The target is a DUF2218 domain-containing protein from Glycomyces. Its site is a face of β-strands and neighboring loops, where nonpolar side chains lie among arginines.

Target sequence: MSAATPEPSARPPLVRSTALVAVDRPAHVAKELASHFGRRTPADEVPGGYRLHFPLGRVFLSAAEGGLALAADAPDEDALSRVESLVGGRLQSIAPHELAIEWRRQ

Starting nanobody (VHH): QVQLAESGGGLVQPGGSLRLSCSASGGTFILFTMGWYRQAPGKQRELVASIGPAGFGDTNYADSVKGRFTISRDNVEKRVYLEMNNLKPEDTAVYYCNARVGSADYWGQGTQVTVSS

Predicted complex (target, then binder):
């Protein structure tokens, strides 16, 4: 559908995924990730964690029981995969050991 | 294992208000998409309202309840709420709490809401 009307108030359909990653000090790791990405992209501190705003999509970071909770959304599967790789790659680069990062589509 | 428990249903007159509550245990609550569905006798279960994971907080409502119902979540207490105002007889149904994470769906046992004179 092509519309000449003003920008719609509703967001376009999004695809989402989540992960729970076993890391030590997940609150510290969440802050470290938010600080790293916040240098080049908007990052908000929100209740319970941090929200990153990439051009491709968004990622929510929060400490939870069992590790670092991650939620991502994006306009399509390709954009979602790229956002997952960006955050997952950085998370892996700062971890002292190999991480199992299993993203589950919704 | 995720378990959901609804409460707050009951009998109310048209125009009245009711607040449903759902407590969640197990899993990682902040990653759930939480929702309220309802099913009237002889009808299919339908989405009433949903709220995305913590941090996103986006909401979605069935057209029939927009402006009257409000979904919210309490991530500390692991609860989701449905505030129902200006209730109508057509809102009579069993209301179910739903949690979705990945491909997994979890359901409560339901709470009856009856709107009748």
């Amino acid at each position: 559908m092509s519309a000449a009307t003003p920008e719609p108030s509703a967001r376009p359909p999004l695809v989402r995924s989540t992960a729970l990653v076993a890391v030590d000090r997940p609150a510290h790791v969440a802050k470290e990730l938010a600080s790293h990405f916040g240098r080049r992209t908007p990052a908000d501190e929100v209740p319970g964690g941090y929200r990153l705003h990439f051009p491709l999509g968004r990622v929510f970071l929060s400490a939870a029981e069992g590790g670092l909770a991650l939620a991502a959304d994006a306009p399509d599967e390709d954009a979602l995969s790229r956002v997952e790789s960006l955050v997952g790659g950085r998370l892996q680069s700062i971890a002292p050991h190999e991480l199992a990062i299993e993203w589950r589509r919704q | 294992q995720v378990q959901l428990a609804e409460s707050g249903g009951g009998l109310v007159q048209p125009g009245g208000s009711l607040r449903l509550s759902c407590s969640a245990s197990g899993g990682t609550f902040i990653l759930f998409t939480m929702g309220w569905y309802r099913q009237a006798p002889g009808k299919q279960r339908e989405l009433v309202a949903s709220i995305g994971p913590a941090g996103f907080g986006d909401t979605n409502y069935a057209d029939s309840v927009k402006g009257r119902f409000t979904i919210s979540r309490d991530n500390v207490e692991k609860r989701v709420y449905l505030e129902m105002n200006n209730l109508k007889p057509e809102d009579t149904a069993v209301y179910y709490c739903n949690a979705r994470v990945g491909s997994a769906d979890y359901w409560g046992q339901g709470t009856q809401v009856t709107v009748s004179s």

Nothing here is measured: all structures and effects on binding are a model's predictions. Numbering is sequential along each chain, with no antibody scheme.

The starting nanobody is the first baseline, the design to beat, and every change is made in the binder.

## Design 1

Problem: What does F56M + D58E + G102T do?

Solution: It is expected to hurt, and no reliable pose emerges. In the baseline's CDR2, F56 rests against target R16, R58, F60 and A71 to D73, while D58 forms a salt bridge with target R16. G102 in CDR3 only grazes the target. Glutamate keeps the charge, so charge alone seems insufficient to hold this combination.

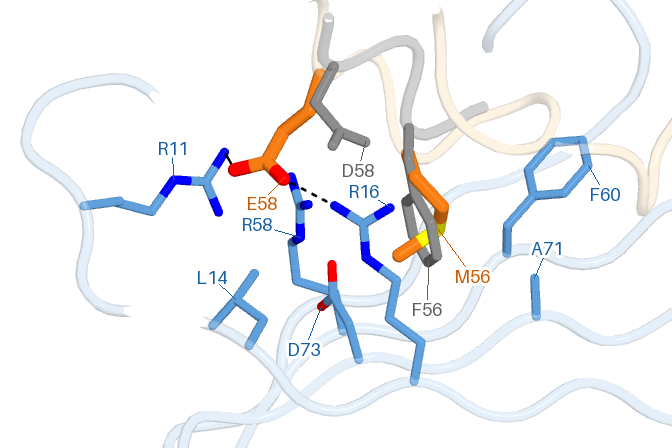
F56M + D58E, with old side chains gray and new ones orange, near target R16, F60 and D73 in blue. In every panel, a dashed line is a polar contact in that particular model; the text counts only contacts that most of the models share.

## Design 2

Problem: How does I30V + G55E fare?

Solution: The pair is expected to hurt badly. I30 in CDR1 touches target A69, and the G55 backbone hydrogen-bonds to target R51. Valine shortens the first side chain, and glutamate may crowd the second site, though the new pose is uncertain.

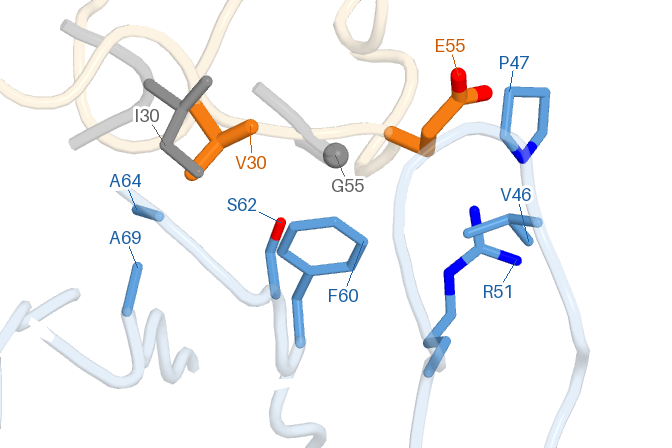
I30V + G55E near target R51, F60 and A69.

## Design 3

Problem: What follows from I30R + L31M + F56L?

Solution: These changes are expected to help, and all three enter the baseline. R30 trades a nonpolar contact with target A69 for hydrogen bonds to target S62 and the A63 backbone, a job suited to its long, polar side chain. M31 leaves target T18, keeps A69 and adds F60, L70 and A71.

L56 retains most of phenylalanine's contacts, exchanges target R16 for R51, and adds a backbone hydrogen bond to target R58. Elsewhere, binder T33 and S50 engage target R16, binder P53 meets target A71, and binder A54 leaves target F60. The new hydrogen bonds may explain the gain, but no single change can claim it.

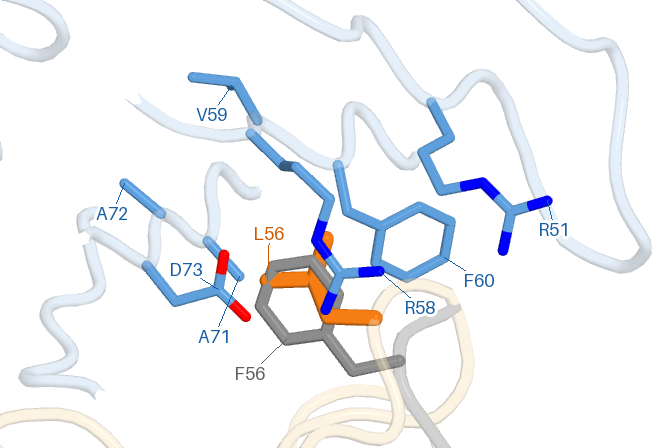
F56L among target R51, R58, F60 and A71.

## Design 4

Problem: What happens with R30K + G55Y?

Solution: This is expected to hurt severely, and the model cannot place the binder with confidence. Lysine stays positive but may not bridge target S62 and A63 as arginine's branched tip does. Tyrosine adds a bulky ring where the binder backbone meets target R51.

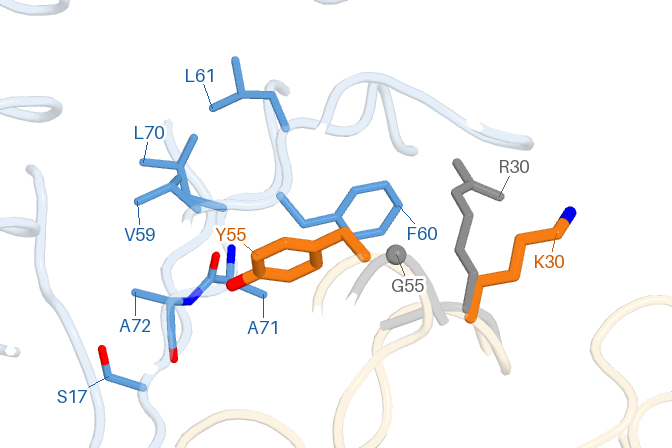
R30K + G55Y laid onto the baseline pose, near target F60, L70 and A71.

## Design 5

Problem: How does G52R + D58A compare?

Solution: It is expected to hurt greatly, leaving no dependable pose. Baseline D58 touches target L14 and holds target R16 through a salt bridge and a backbone hydrogen bond, although it lies near the like-charged target D73. Alanine cannot form that bridge, and R52 may be repelled by the same arginine, which G52 merely brushes.

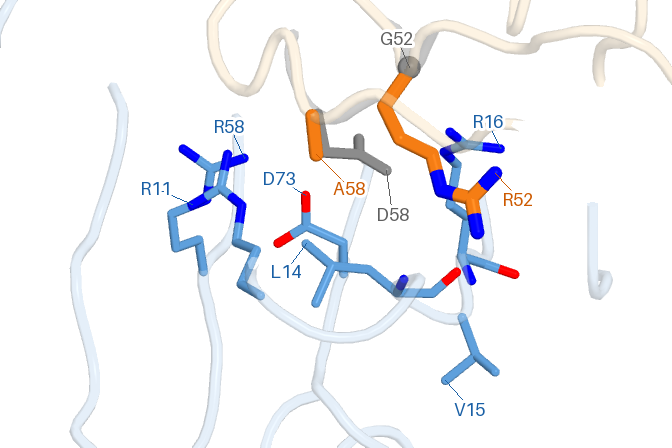
G52R + D58A laid onto the baseline pose, near target L14, R16 and D73.

## Design 6

Problem: What about G52P + D58G + V101A?

Solution: Together they are expected to hurt sharply. Glycine removes the charge facing target R16, and proline may distort CDR2. V101 bonds to target Q106 through its backbone, which alanine could in principle preserve, but the pose is too uncertain to tell.

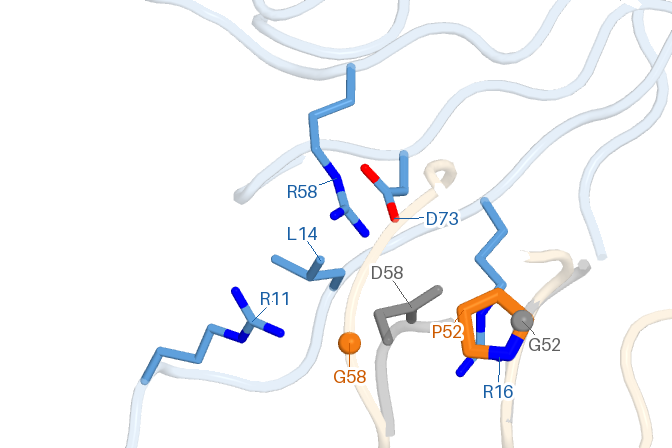
G52P + D58G laid onto the baseline pose, near target L14 and R16.

## Design 7

Problem: Where does L56R + D58L + R100Y lead?

Solution: The set is expected to hurt heavily, with no trustworthy placement. R56 puts positive charge where leucine lies against target R51 and R58, and L58 cannot pair with target R16, so poor charge matching is plausible. Binder R100 has only a faint contact with target Q106 to lose.

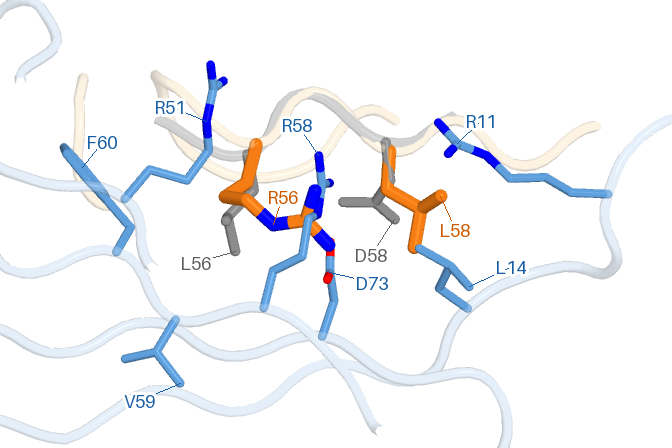
L56R + D58L laid onto the baseline pose, near target R51, R58 and F60.

## Design 8

Problem: What is the effect of R30S + T33A?

Solution: Shortening both CDR1 side chains is expected to hurt a great deal. The pose is unresolved, but serine probably cannot span the gap to target S62 and A63, and alanine offers target R16 less surface than threonine.

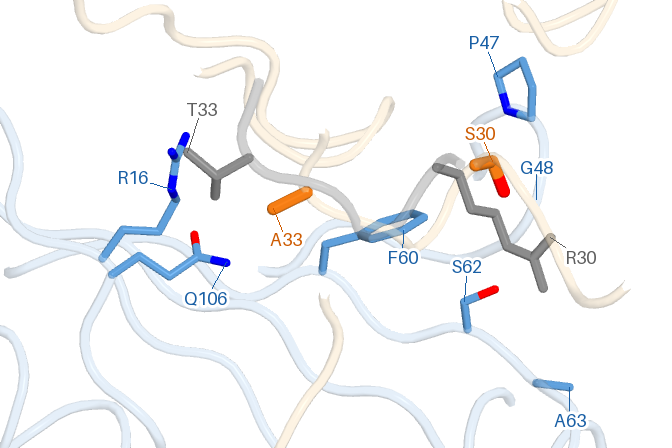
R30S + T33A near target R16, S62 and A63.

## Design 9

Problem: How does T33R + L56F turn out?

Solution: It is expected to hurt badly, and no clear pose forms. Binder T33 lies against target R16, so an arginine there may bring crowding and repulsion. Phenylalanine at binder position 56 fits the starting design, which makes T33R the likelier cause without isolating it.

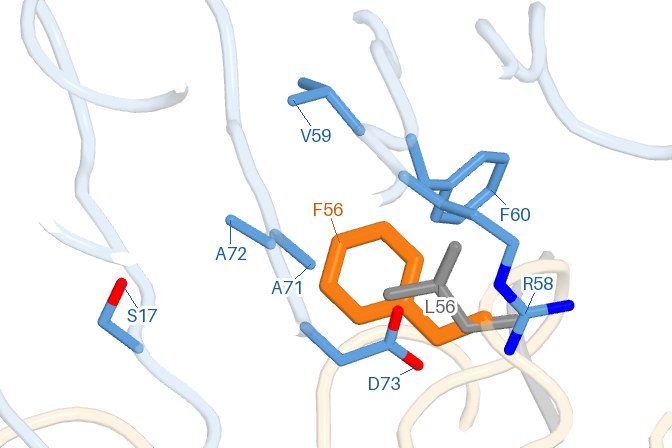
L56F laid onto the baseline pose, near target R58, F60 and A71.

## Design 10

Problem: What comes of G55P + L56Q?

Solution: This pair is expected to hurt severely, leaving the contacts in doubt. Proline restricts the backbone that bonds to target R51. Glutamine puts a polar amide where leucine covers target F60, A71 and A72, probably a poor match for that nonpolar patch.

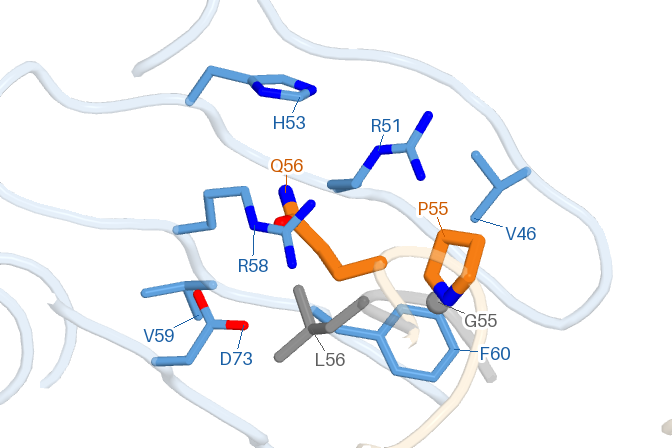
G55P + L56Q laid onto the baseline pose, near target R51, R58 and F60.

## Design 11

Problem: What does D58V + R100L + G102D bring?

Solution: The combination is expected to hurt greatly and yields no reliable pose. Valine removes the acid beside target R16. Aspartate may disturb the backbone hydrogen bonds from G102 to target T18 and Q106, while leucine replaces an arginine that hardly meets the target.

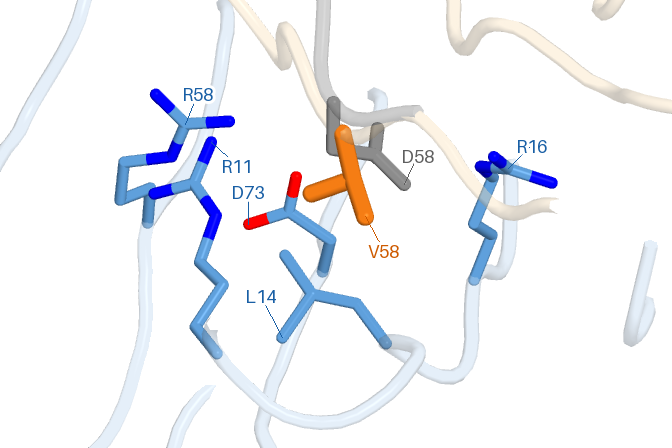
D58V laid onto the baseline pose, near target L14, R16 and D73.

## Design 12

Problem: How does T33S + G55D + G102A perform?

Solution: It is expected to hurt sharply, with placement uncertain. Serine drops a methyl group beside target R16. Both glycines bond through their backbones, G55 to target R51 and G102 to target T18 and Q106, so added side chains may obstruct a close approach.

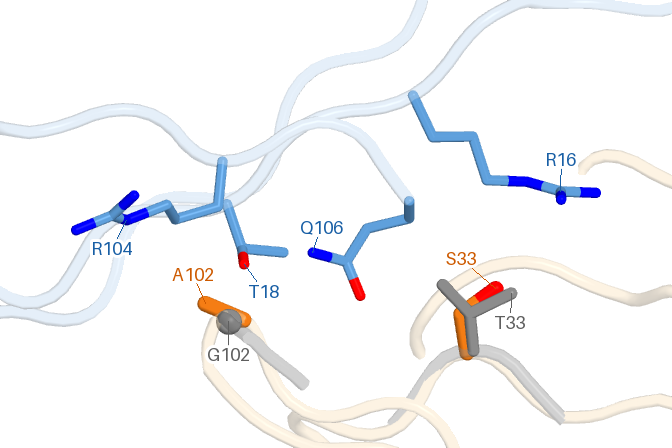
T33S + G102A laid onto the baseline pose, near target R16, T18 and Q106.

## Design 13

Problem: What results from G55Y + G102A + S103N?

Solution: These changes are expected to hurt heavily, and the model settles on no firm pose. Binder S103 only skims target R104, so suspicion falls mainly on the same two glycines and their backbone bonds.

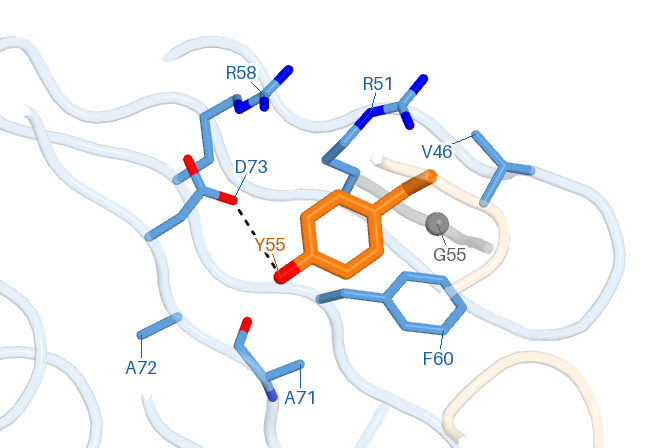
G55Y near target V46, R51 and F60.

## Design 14

Problem: What happens with M31I + S103Q?

Solution: The pair is expected to help greatly and joins the baseline. The shorter, branched I31 keeps target A69 and gains A64, giving up F60, L70 and A71. Q103 reaches farther than serine and lies against target R104.

Binder T28 now touches target A64, and binder R30 meets target G48. Target Q106 gains a hydrogen bond from binder T33 and loses one from binder G102. CDR1 and CDR3 may both sit more snugly, though their contributions cannot be separated.

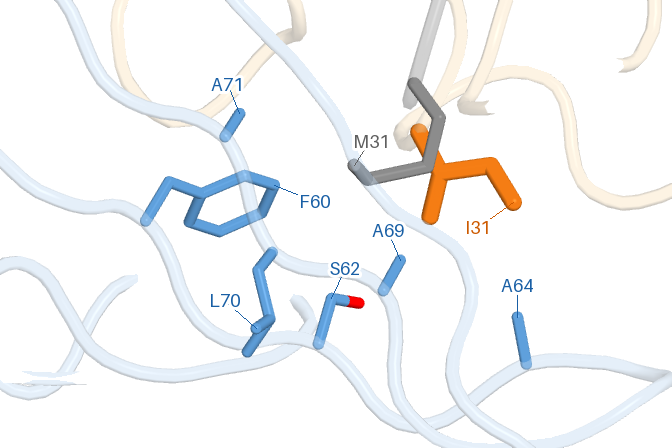
M31I among target F60, A64 and A69.

## Design 15

Problem: How does R30I + G52K + P53Y fare?

Solution: It is expected to hurt badly, with no dependable pose. Isoleucine's side chain cannot replace arginine's hydrogen bonds to target G48, S62 and A63. K52 brings positive charge near target R16, and tyrosine may be too large where P53 meets target F60 and A71.

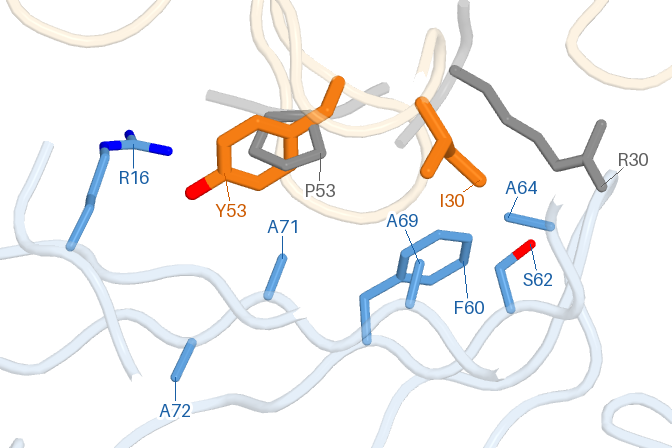
R30I + P53Y near target F60, S62 and A71.

## Design 16

Problem: What does R30E + I31V + R100K do?

Solution: This set is expected to hurt. E30 loses the hydrogen bonds to target G48, S62 and A63 and only grazes F60, while V31 keeps target A64 and A69. K100 makes no steady contact, whereas R100 sits near the like-charged target R104, and binder T28 gains a bond to the target E65 backbone. The losses at position 30 probably outweigh these benefits.

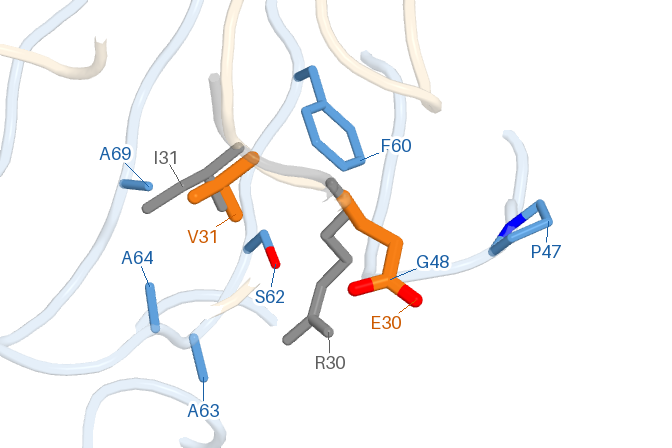
R30E + I31V near target G48, S62, A64 and A69.

## What the target wants

Design 14 is the best overall, carrying I30R + L31I + F56L + S103Q relative to the start. Together these are expected to help greatly, and the interface is predicted with confidence.

Final sequence: QVQLAESGGGLVQPGGSLRLSCSASGGTFRIFTMGWYRQAPGKQRELVASIGPAGLGDTNYADSVKGRFTISRDNVEKRVYLEMNNLKPEDTAVYYCNARVGQADYWGQGTQVTVSS

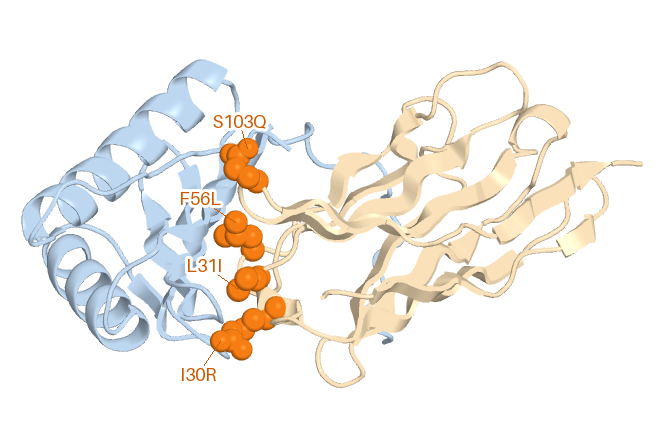
The final complex, with the target pale blue, the binder pale orange and side chains that differ from the start as orange spheres.

The predictions favor a nonpolar center ringed by hydrogen bonds, though no change is tested alone. In CDR1, they favor arginine at 30, reaching target G48, S62 and A63, and a branched nonpolar residue at 31 against target A64 and A69. Threonine at 33 bonds to target Q106.

In CDR2, P53 and L56 cover target F60 and A71. Aspartate remains favored at binder 58, although its final contacts are with target L14 and, through its backbone, target R16, without the earlier salt bridge. In CDR3, Q103 and D105 meet target R104 by packing and a salt bridge, respectively.

The predictions disfavor replacing the binder's glycines at 52, 55 and 102, putting polar or charged side chains at 56, and adding positive charge beside target R16.